# Shaping a minibinder for a Paenibacillus DUF5348 protein

The target is a DUF5348 domain-containing protein from Paenibacillus: MTKDTMLQELLNLEVQLKEITHGLRQIEDTWSDHFDPADPDDMYLCSTFAKVEDKLSAVRRLIQGIGAQVIAQGTLIKNADGQYAIGNTGIMLTAGSAVEVLFRSSEQDAEWIESGVELCGEEYTLTGFPRLDLEGLTVRVKQYPSE

The starting design is a 94-residue minibinder: NELLEERKNLLKEYLRYKMERADREIEELRKKNEAVDEKVEKVKEEKEKRVEEIEEAIDEGESDLKIPRKAVDGLLDYLSDAILDIKLEIKFNQ

The predicted pose of the binder on its target:
Amino acid sequence: MTKDTMLQELLNLEVQLKEITHGLRQIEDTWSDHFDPADPDDMYLCSTFAKVEDKLSAVRRLIQGIGAQVIAQGTLIKNADGQYAIGNTGIMLTAGSAVEVLFRSSEQDAEWIESGVELCGEEYTLTGFPRLDLEGLTVRVKQYPSE
Amino acid sequence: NELLEERKNLLKEYLRYKMERADREIEELRKKNEAVDEKVEKVKEEKEKRVEEIEEAIDEGESDLKIPRKAVDGLLDYLSDAILDIKLEIKFNQ
């Protein structure tokens, strides 16, 4: 088993999870058609279906994240125009883009943290980091498939 | 040293952002149904307690922020579950 083989298996699983989570949401939306509120066994199952849907949707978001195409990655450099270039990719940060920021929890461990690009007046900020100096941050822009 | 302070600041800003989002969602749920006020207050109290603990752990970090970083994820998991329980209580009591 390789990481590439496992990734492909997770991407295949996501397709199946999409159908299951859709079905669970439909049952939840019409729950009174399926479950008797006076029956504690029905209400346990109803509540459990909602919890299962929530967990599976979180798993789907994780798989979608690792499967999303990285369009650009690099260290942010502020240009004379006030825009941020993503390394030497020729791509600039644009408002509304989904980005990830590289966070190092230790010398040995790093992870990508989900964020987004906002334009506040004439200044670009990352969602959740309004006072952080963006120059020097390592980021990547990802493209997610349509729903 | 400077990199450590930058890492601490990044983690603190991430925590602040996630807590502000959680606060908005919790308050929206409270507005929908006053019957959940007691649960909301319990969730808010636990959130404030754990945020304080996490911020102390961040400040005490010398070079490794793995423990407070994992604690942020644990808090987010707790909030996700607590918010869902509140949503289901509102939905199924109508």
């Amino acid at each position: 088993m390789t990481k590439d083989t496992m990734l492909q298996e997770l991407l295949n699983l996501e397709v199946q999870l999409k159908e299951i989570t859709h079905g669970l949401r439909q049952i939840e939306d019409t729950w009174s058609d399926h479950f008797d509120p006076a029956d504690p066994d029905d209400m346990y199952l109803c509540s459990t279906f909602a919890k299962v849907e929530d967990k599976l949707s979180a798993v789907r978001r994780l798989i979608q994240g690792i499967g999303a195409q990285v369009i650009a990655q690099g260290t942010l450099i502020k240009n004379a125009d006030g825009q941020y270039a993503i390394g030497n990719t020729g791509i600039m940060l644009t408002a509304g883009s989904a980005v990830e920021v590289l966070f190092r929890s230790s010398e040995q461990d790093a992870e990508w943290i989900e964020s987004g690009v906002e334009l506040c007046g004439e200044e670009y900020t990352l969602t959740g980091f309004p006072r952080l100096d963006l120059e020097g941050l390592t980021v990547r822009v990802k493209q997610y498939p349509s729903e | 040293n400077e990199l450590l302070e930058e890492r601490k600041n990044l983690l603190k800003e991430y925590l602040r952002y996630k807590m502000e989002r959680a606060d908005r969602e919790i308050e929206e749920l409270r507005k929908k149904n006053e019957a959940v006020d007691e649960k909301v207050e319990k969730v808010k109290e636990e959130k404030e307690k754990r945020v304080e603990e996490i911020e102390e752990a961040i400040d005490e970090g010398e070079s490794d922020l793995k423990i407070p970083r994992k604690a942020v994820d644990g808090l987010l998991d707790y909030l996700s579950d607590a918010i869902l329980d509140i949503k289901l209580e509102i939905k199924f009591n109508q």

The site spans two parts of the target. Its strands and loops, around Phe103, Ile113 and Phe129, face the binder's helix 1 and the beginning of helix 3. Its helices, around Trp31, Met43 and Lys55, face the rest of helix 3.

Every structure and binding outcome here is a computed prediction, with no laboratory measurement behind it. Substitutions are always in the binder, and each variant is built on and compared with the working design, the best so far.

## Helix 1 along the target's strands and loops

What does Leu11Trp/Tyr17Ser do to the starting design?

Prediction: Modelled binding is about the same. The binder shifts, with Trp11 meeting target Ile113 where Leu11 met Phe103. Ser17 keeps the tyrosine's contact with target Gly128 but no longer reaches Thr127. Gains and losses may cancel, and the starting design stays.

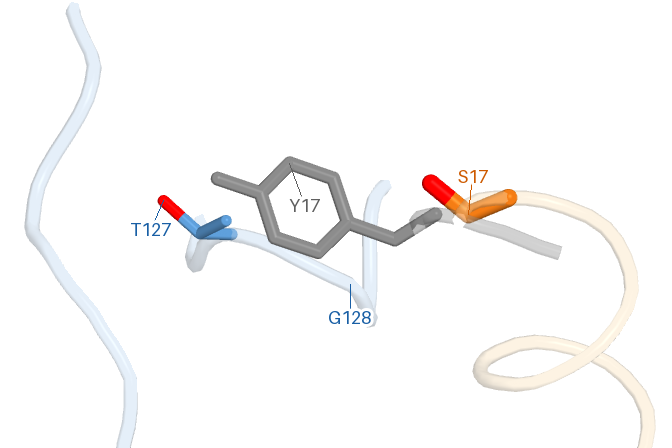
Tyr17Ser near target Thr127 and Gly128, with the old side chain gray, the new one orange and target residues blue. Dashes in these pictures mark polar contacts in a single prediction; the text goes by what most predictions agree on, which may be fewer bonds.

How does Glu13Ala fare?

Prediction: Predicted affinity increases. Glu13 lies against target Phe129 and forms a salt bridge with Arg131; alanine keeps only the Phe129 contact. A small, nonpolar, helix-friendly residue may suit that ring better than a carboxylate. Binder Arg16 also leaves the like-charged target Arg131, and binder Arg7 gains hydrogen bonds to the target backbone. This becomes the working design.

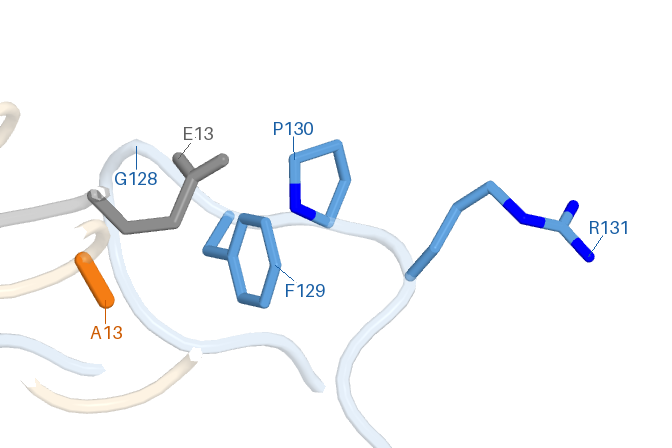
Glu13Ala with target Gly128, Phe129, Pro130 and Arg131.

What happens with Arg7Ser?

Prediction: The substitution is predicted to be harmless, though no gain. Arg7 rests against target Arg104 and hydrogen-bonds to the backbone there and at Ser105. Serine keeps just the Arg104 bond, while binder Asp64 picks up target Ser106. The long, charged side chain seems dispensable, but the working design is unchanged.

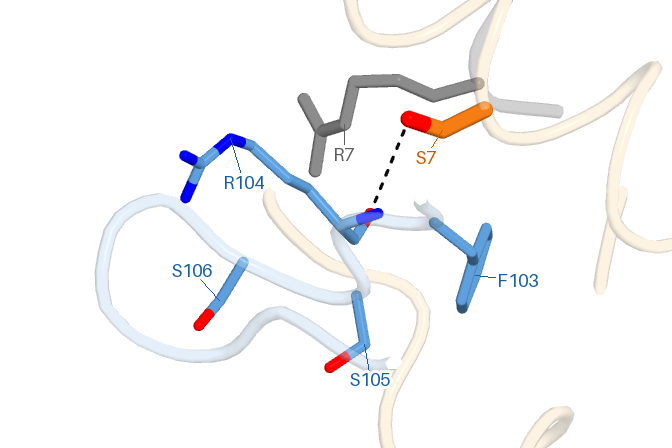
Arg7Ser with target Phe103, Arg104, Ser105 and Ser106.

## Position 16 and the tip of helix 3

What is the effect of Arg16Lys/Phe92Leu?

Prediction: Predicted binding is far weaker. In the working design, Arg16 lies along target Gly128 and Phe129, while Phe92 nestles among target Trp31, Met43, Cys46 and Ser47. The variant cannot be placed reliably on the target, so its contacts are unknown. Leucine may underfill that largely hydrophobic patch, but either substitution could be responsible.

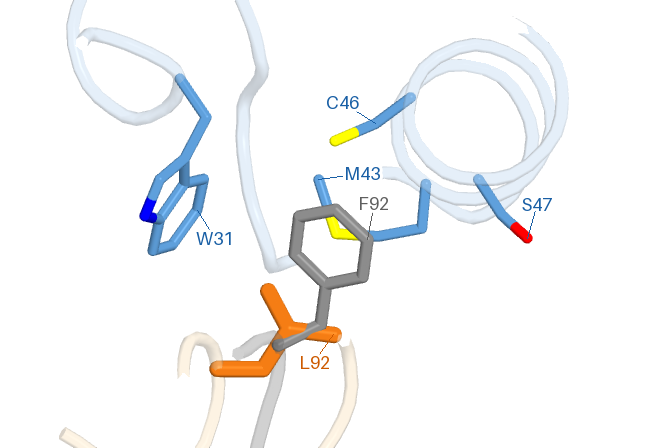
Phe92Leu with target Trp31, Met43, Cys46 and Ser47.

And Arg16Gln by itself?

Prediction: The modelled interaction gets weaker. Glutamine still touches target Gly128 but loses Phe129, and binder Arg7 gives up its hydrogen bonds to the target backbone. Arginine's length and flat guanidinium group may help seat helix 1 against this loop, so Arg16 stays.

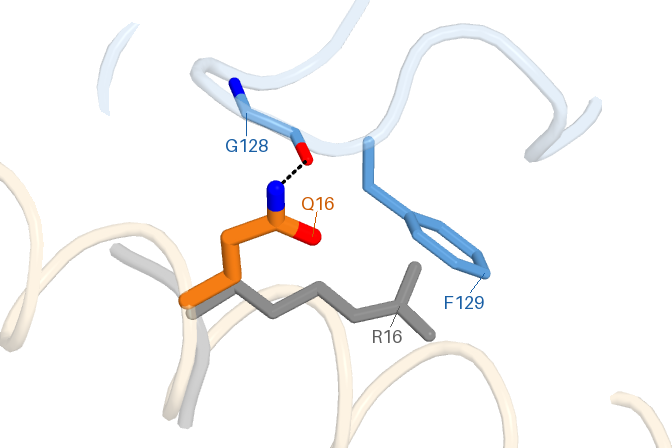
Arg16Gln with target Gly128 and Phe129.

Where does Lys91Val/Phe92Leu lead?

Prediction: The pair is predicted to impair binding severely. Lys91 normally leans on target Trp31 and forms a salt bridge with Glu28, which short, uncharged valine cannot do. Again no dependable bound arrangement emerges. Phe92Leu is common to both heavy losses, which makes it a suspect, but it is never tested alone. Neither substitution is kept.

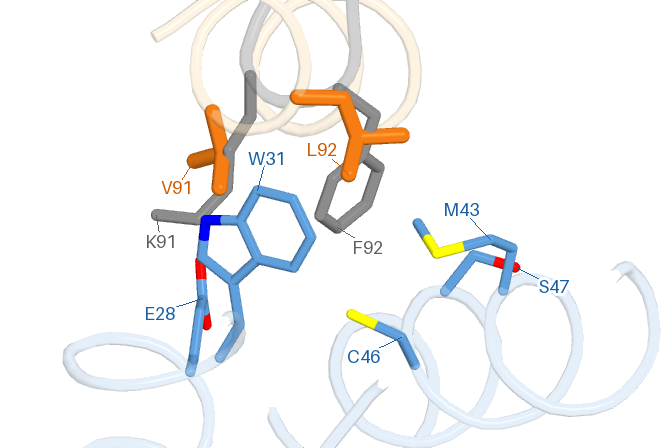
Lys91Val/Phe92Leu with target Glu28, Trp31, Met43, Cys46 and Ser47.

## Around target Thr127 and Phe103

What does Glu20Asn change?

Prediction: Predicted affinity hardly moves. Glu20, on helix 1, sits near the similarly negative target Glu118. Asparagine removes that pairing but only grazes target Thr127 and Gly128. Removing the charge is apparently not enough, and the variant is set aside.

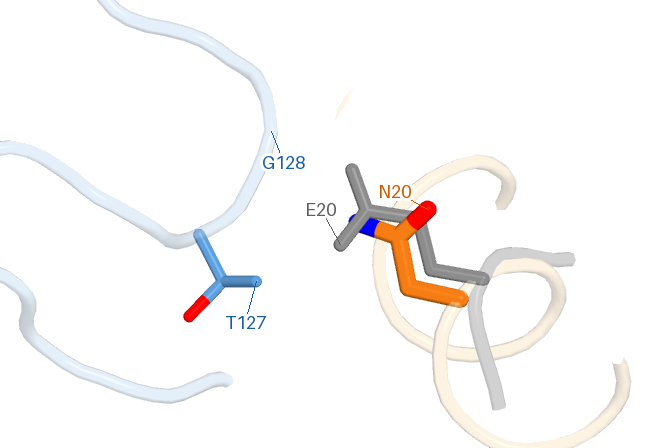
Glu20Asn with target Thr127 and Gly128.

How does the design respond to Arg69Ile?

Prediction: Modelled binding weakens sharply. Arg69, early in helix 3, lies against target Phe103 and forms a salt bridge with Glu111. Isoleucine has neither the reach nor the charge for that double role, which may be why the variant finds no convincing position on the target. Arg69 remains.

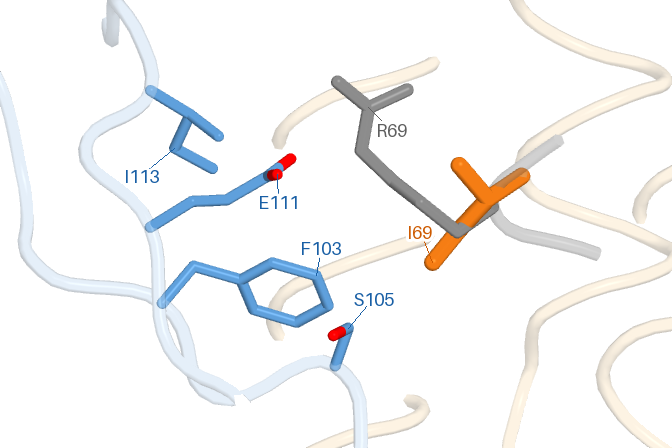
Arg69Ile with target Phe103, Ser105, Glu111 and Ile113.

What comes of Leu10Ile/Glu20Met?

Prediction: Predicted binding is stronger. Ile10 keeps leucine's contacts with target Val101 and Phe103 and adds Leu137, which binder Glu6 now touches too. Met20 replaces the charge near target Glu118 with a flexible nonpolar chain resting on Thr127. Both plausibly improve hydrophobic packing, though their contributions cannot be separated. The pair joins the working design.

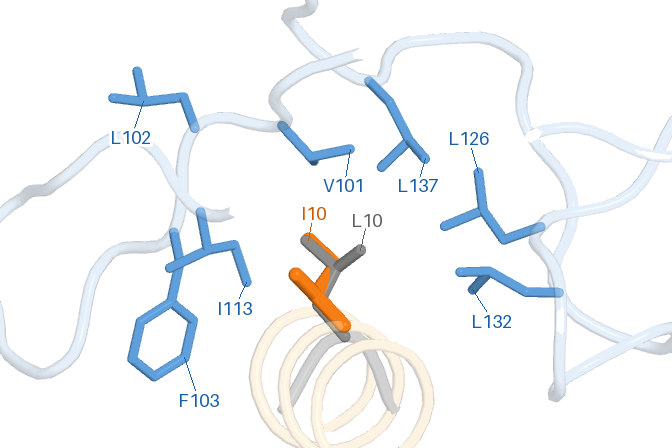
Leu10Ile among target residues including Val101, Phe103, Ile113 and Leu137.

What about Tyr17Lys/Arg69Lys?

Prediction: Predicted affinity decreases steeply. Tyr17 now covers target Glu114, Ser115, Gly116 and Thr127, while Arg69 still engages Phe103 and Glu111. With lysines in both places, the modelled complex is too uncertain to read. Keeping a positive charge at 69 does not preserve the result, but the missing ring at 17 could equally be the cause. Both original residues stay.

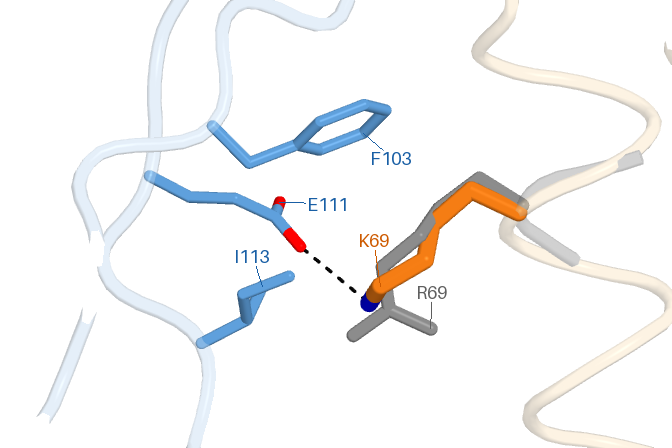
Arg69Lys with target Phe103, Glu111 and Ile113.

How does Arg7Gln turn out?

Prediction: It is predicted to improve binding. At this stage Arg7 merely rests against target Arg104. Glutamine keeps that contact, hydrogen-bonds to the Arg104 backbone and reaches Phe103, while binder Ile10 gains target Ile113. Serine also removed the positive charge without a benefit, so glutamine's combination of reach and hydrogen bonding may be what counts. Gln7 is carried forward.

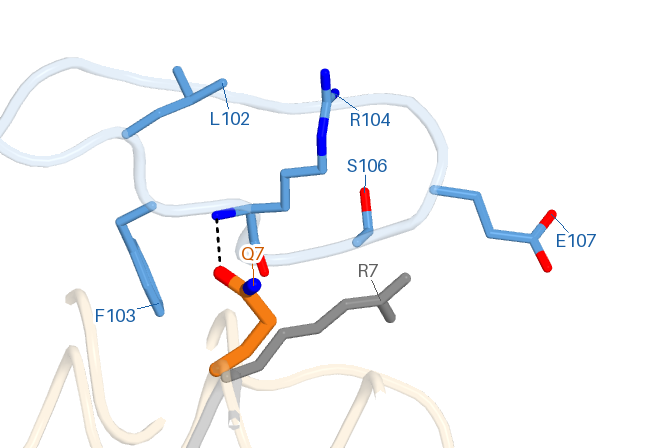
Arg7Gln with target Leu102, Phe103, Arg104, Ser106 and Glu107.

## The tyrosines of helix 1

What does Tyr14His do?

Prediction: The modelled interaction gets much weaker. Tyr14 lies against target Ile113 and Glu114. Histidine keeps Ile113 and adds a hydrogen bond to the Glu114 backbone, while binder Lys91 loses its distant salt bridge with target Asp29. The contacts hardly explain so large a drop; perhaps the smaller, more polar ring covers Ile113 less well. Tyr14 is retained.

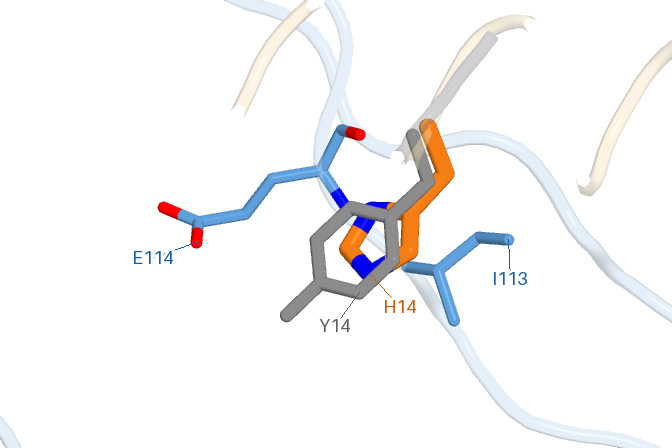
Tyr14His with target Ile113 and Glu114.

What is the outcome of Tyr14His/Tyr17Phe?

Prediction: Predicted binding is again far weaker. His14 touches both of the tyrosine's partners and bonds to the target backbone. Phe17 loses the hydrogen bond that Tyr17 now makes to target Glu114, but keeps its packing and adds Gly116. Since Tyr14His alone costs so much, it is the likelier cause. The pair is dropped.

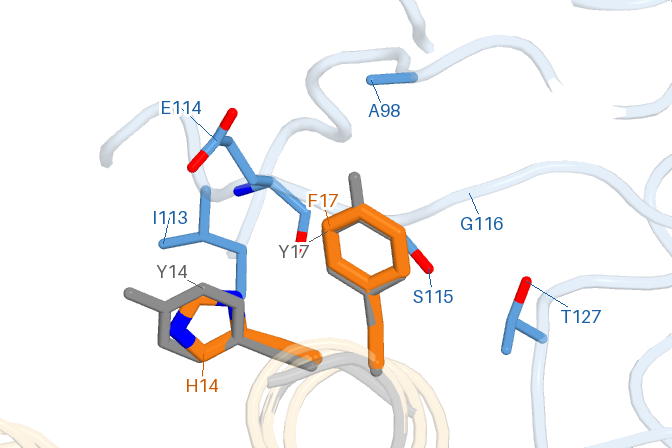
Tyr14His/Tyr17Phe with target residues including Ile113, Glu114, Ser115 and Thr127.

And Tyr14His/Lys91Arg?

Prediction: This combination is predicted to be harmful, though less so than Tyr14His alone. His14 again bonds to the target Glu114 backbone. On helix 3, Arg91 keeps the salt bridge with target Glu28 but loses lysine's contacts with Asp29 and Trp31. Binder Lys87 gains a salt bridge with target Asp54, yet the contacts do not clearly account for the milder loss. The working design stands.

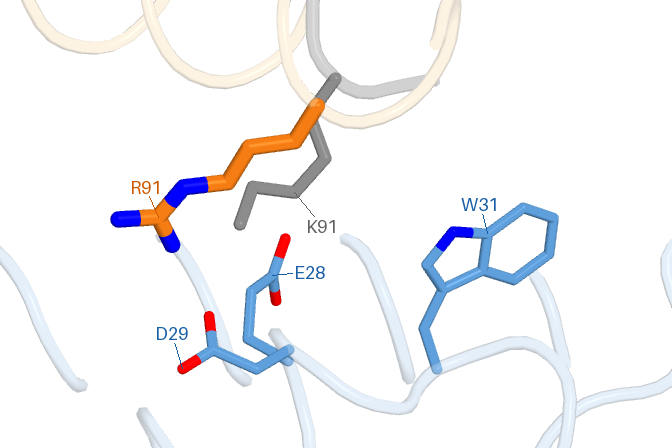
Lys91Arg with target Glu28, Asp29 and Trp31.

What does Tyr17Phe do on its own?

Prediction: Predicted affinity is essentially unchanged. Phenylalanine lacks the hydroxyl and loses the hydrogen bond to target Glu114, but still lies over Glu114, Ser115 and Thr127. That bond therefore seems to add little. With nothing gained, Tyr17 stays.

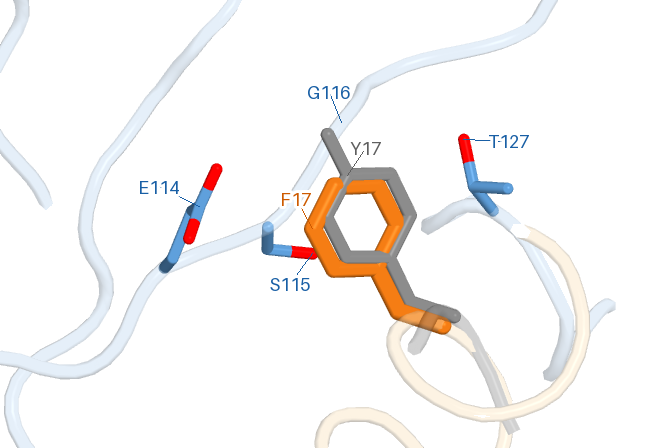
Tyr17Phe with target Glu114, Ser115, Gly116 and Thr127.

How does Ala13Ile/Tyr17Glu compare?

Prediction: Modelled binding is much weaker. Ile13 adds target Leu132 to alanine's Phe129 contact, but binder Asn9 loses both, hinting at crowding. Glu17 touches target Thr127 and Gly128 and abandons Ser115 and Glu114, whose negative charge may repel it. Either substitution could drive the loss, and neither is adopted.

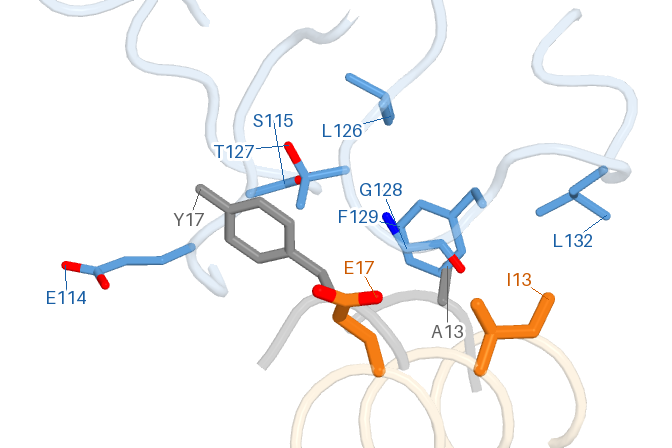
Ala13Ile/Tyr17Glu with target residues including Glu114, Thr127, Phe129 and Leu132.

What happens with Tyr17Ser alone?

Prediction: Predicted affinity decreases. Serine keeps only target Thr127, losing Glu114 and Ser115, and binder Arg21 loses its salt bridge with Glu114. Alongside the phenylalanine result, this suggests that the ring is what matters. Ser17 was tolerated earlier, but it came with Leu11Trp, in a design where Tyr17 did not yet reach Glu114. The working design keeps its tyrosine.

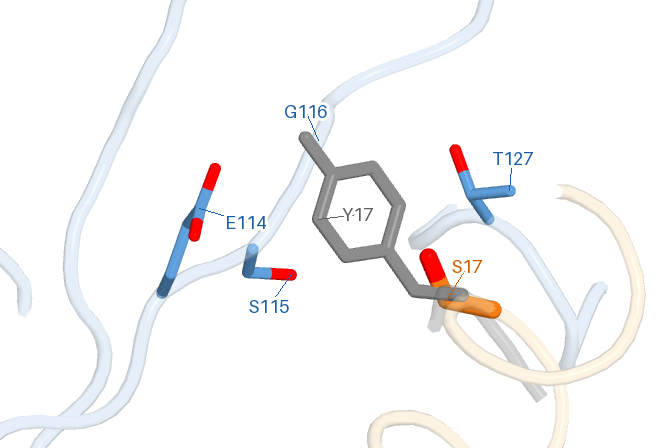
Tyr17Ser with target Glu114, Ser115, Gly116 and Thr127.

## The whole interface

The best design carries Arg7Gln/Leu10Ile/Glu13Ala/Glu20Met, all in helix 1. Its predicted binding is far stronger than that of the starting design, and its interface is modelled with confidence.

Its sequence is: NELLEEQKNILKAYLRYKMMRADREIEELRKKNEAVDEKVEKVKEEKEKRVEEIEEAIDEGESDLKIPRKAVDGLLDYLSDAILDIKLEIKFNQ

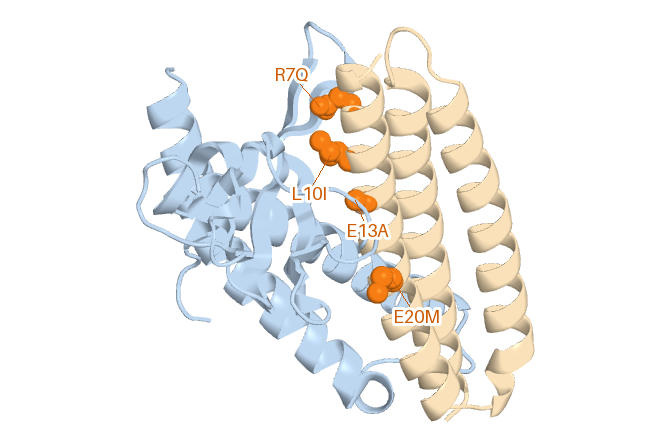
The final complex, with the target pale blue, the binder pale orange and side chains that differ from the start as orange spheres.

Along the target's strands and loops, the predictions favor a largely nonpolar face on helix 1. That means tyrosine at binder position 14 over target Ile113, an aromatic ring at 17 over Glu114 and Ser115, and small alanine at 13 beside Phe129. Ile10, against target Val101, Phe103 and Leu137, is favored jointly with Met20 on Thr127. At the edges, glutamine at 7 suits the target's Arg104 backbone, and arginine at 16 suits the Gly128 loop.

On helix 3, the predictions favor keeping Arg69 against target Phe103 and Glu111. They also favor leaving Lys91 by target Glu28 and Asp29 and Phe92 among Trp31, Met43 and Cys46, although those two are changed only in combinations.

The predictions argue against histidine at 14, glutamine at 16, isoleucine at 69 and losing the ring at 17 once it reaches target Glu114. Nor do they reward polar contacts for their own sake: Ala13 improves modelled binding while giving up a salt bridge, and His14 impairs it while adding a hydrogen bond.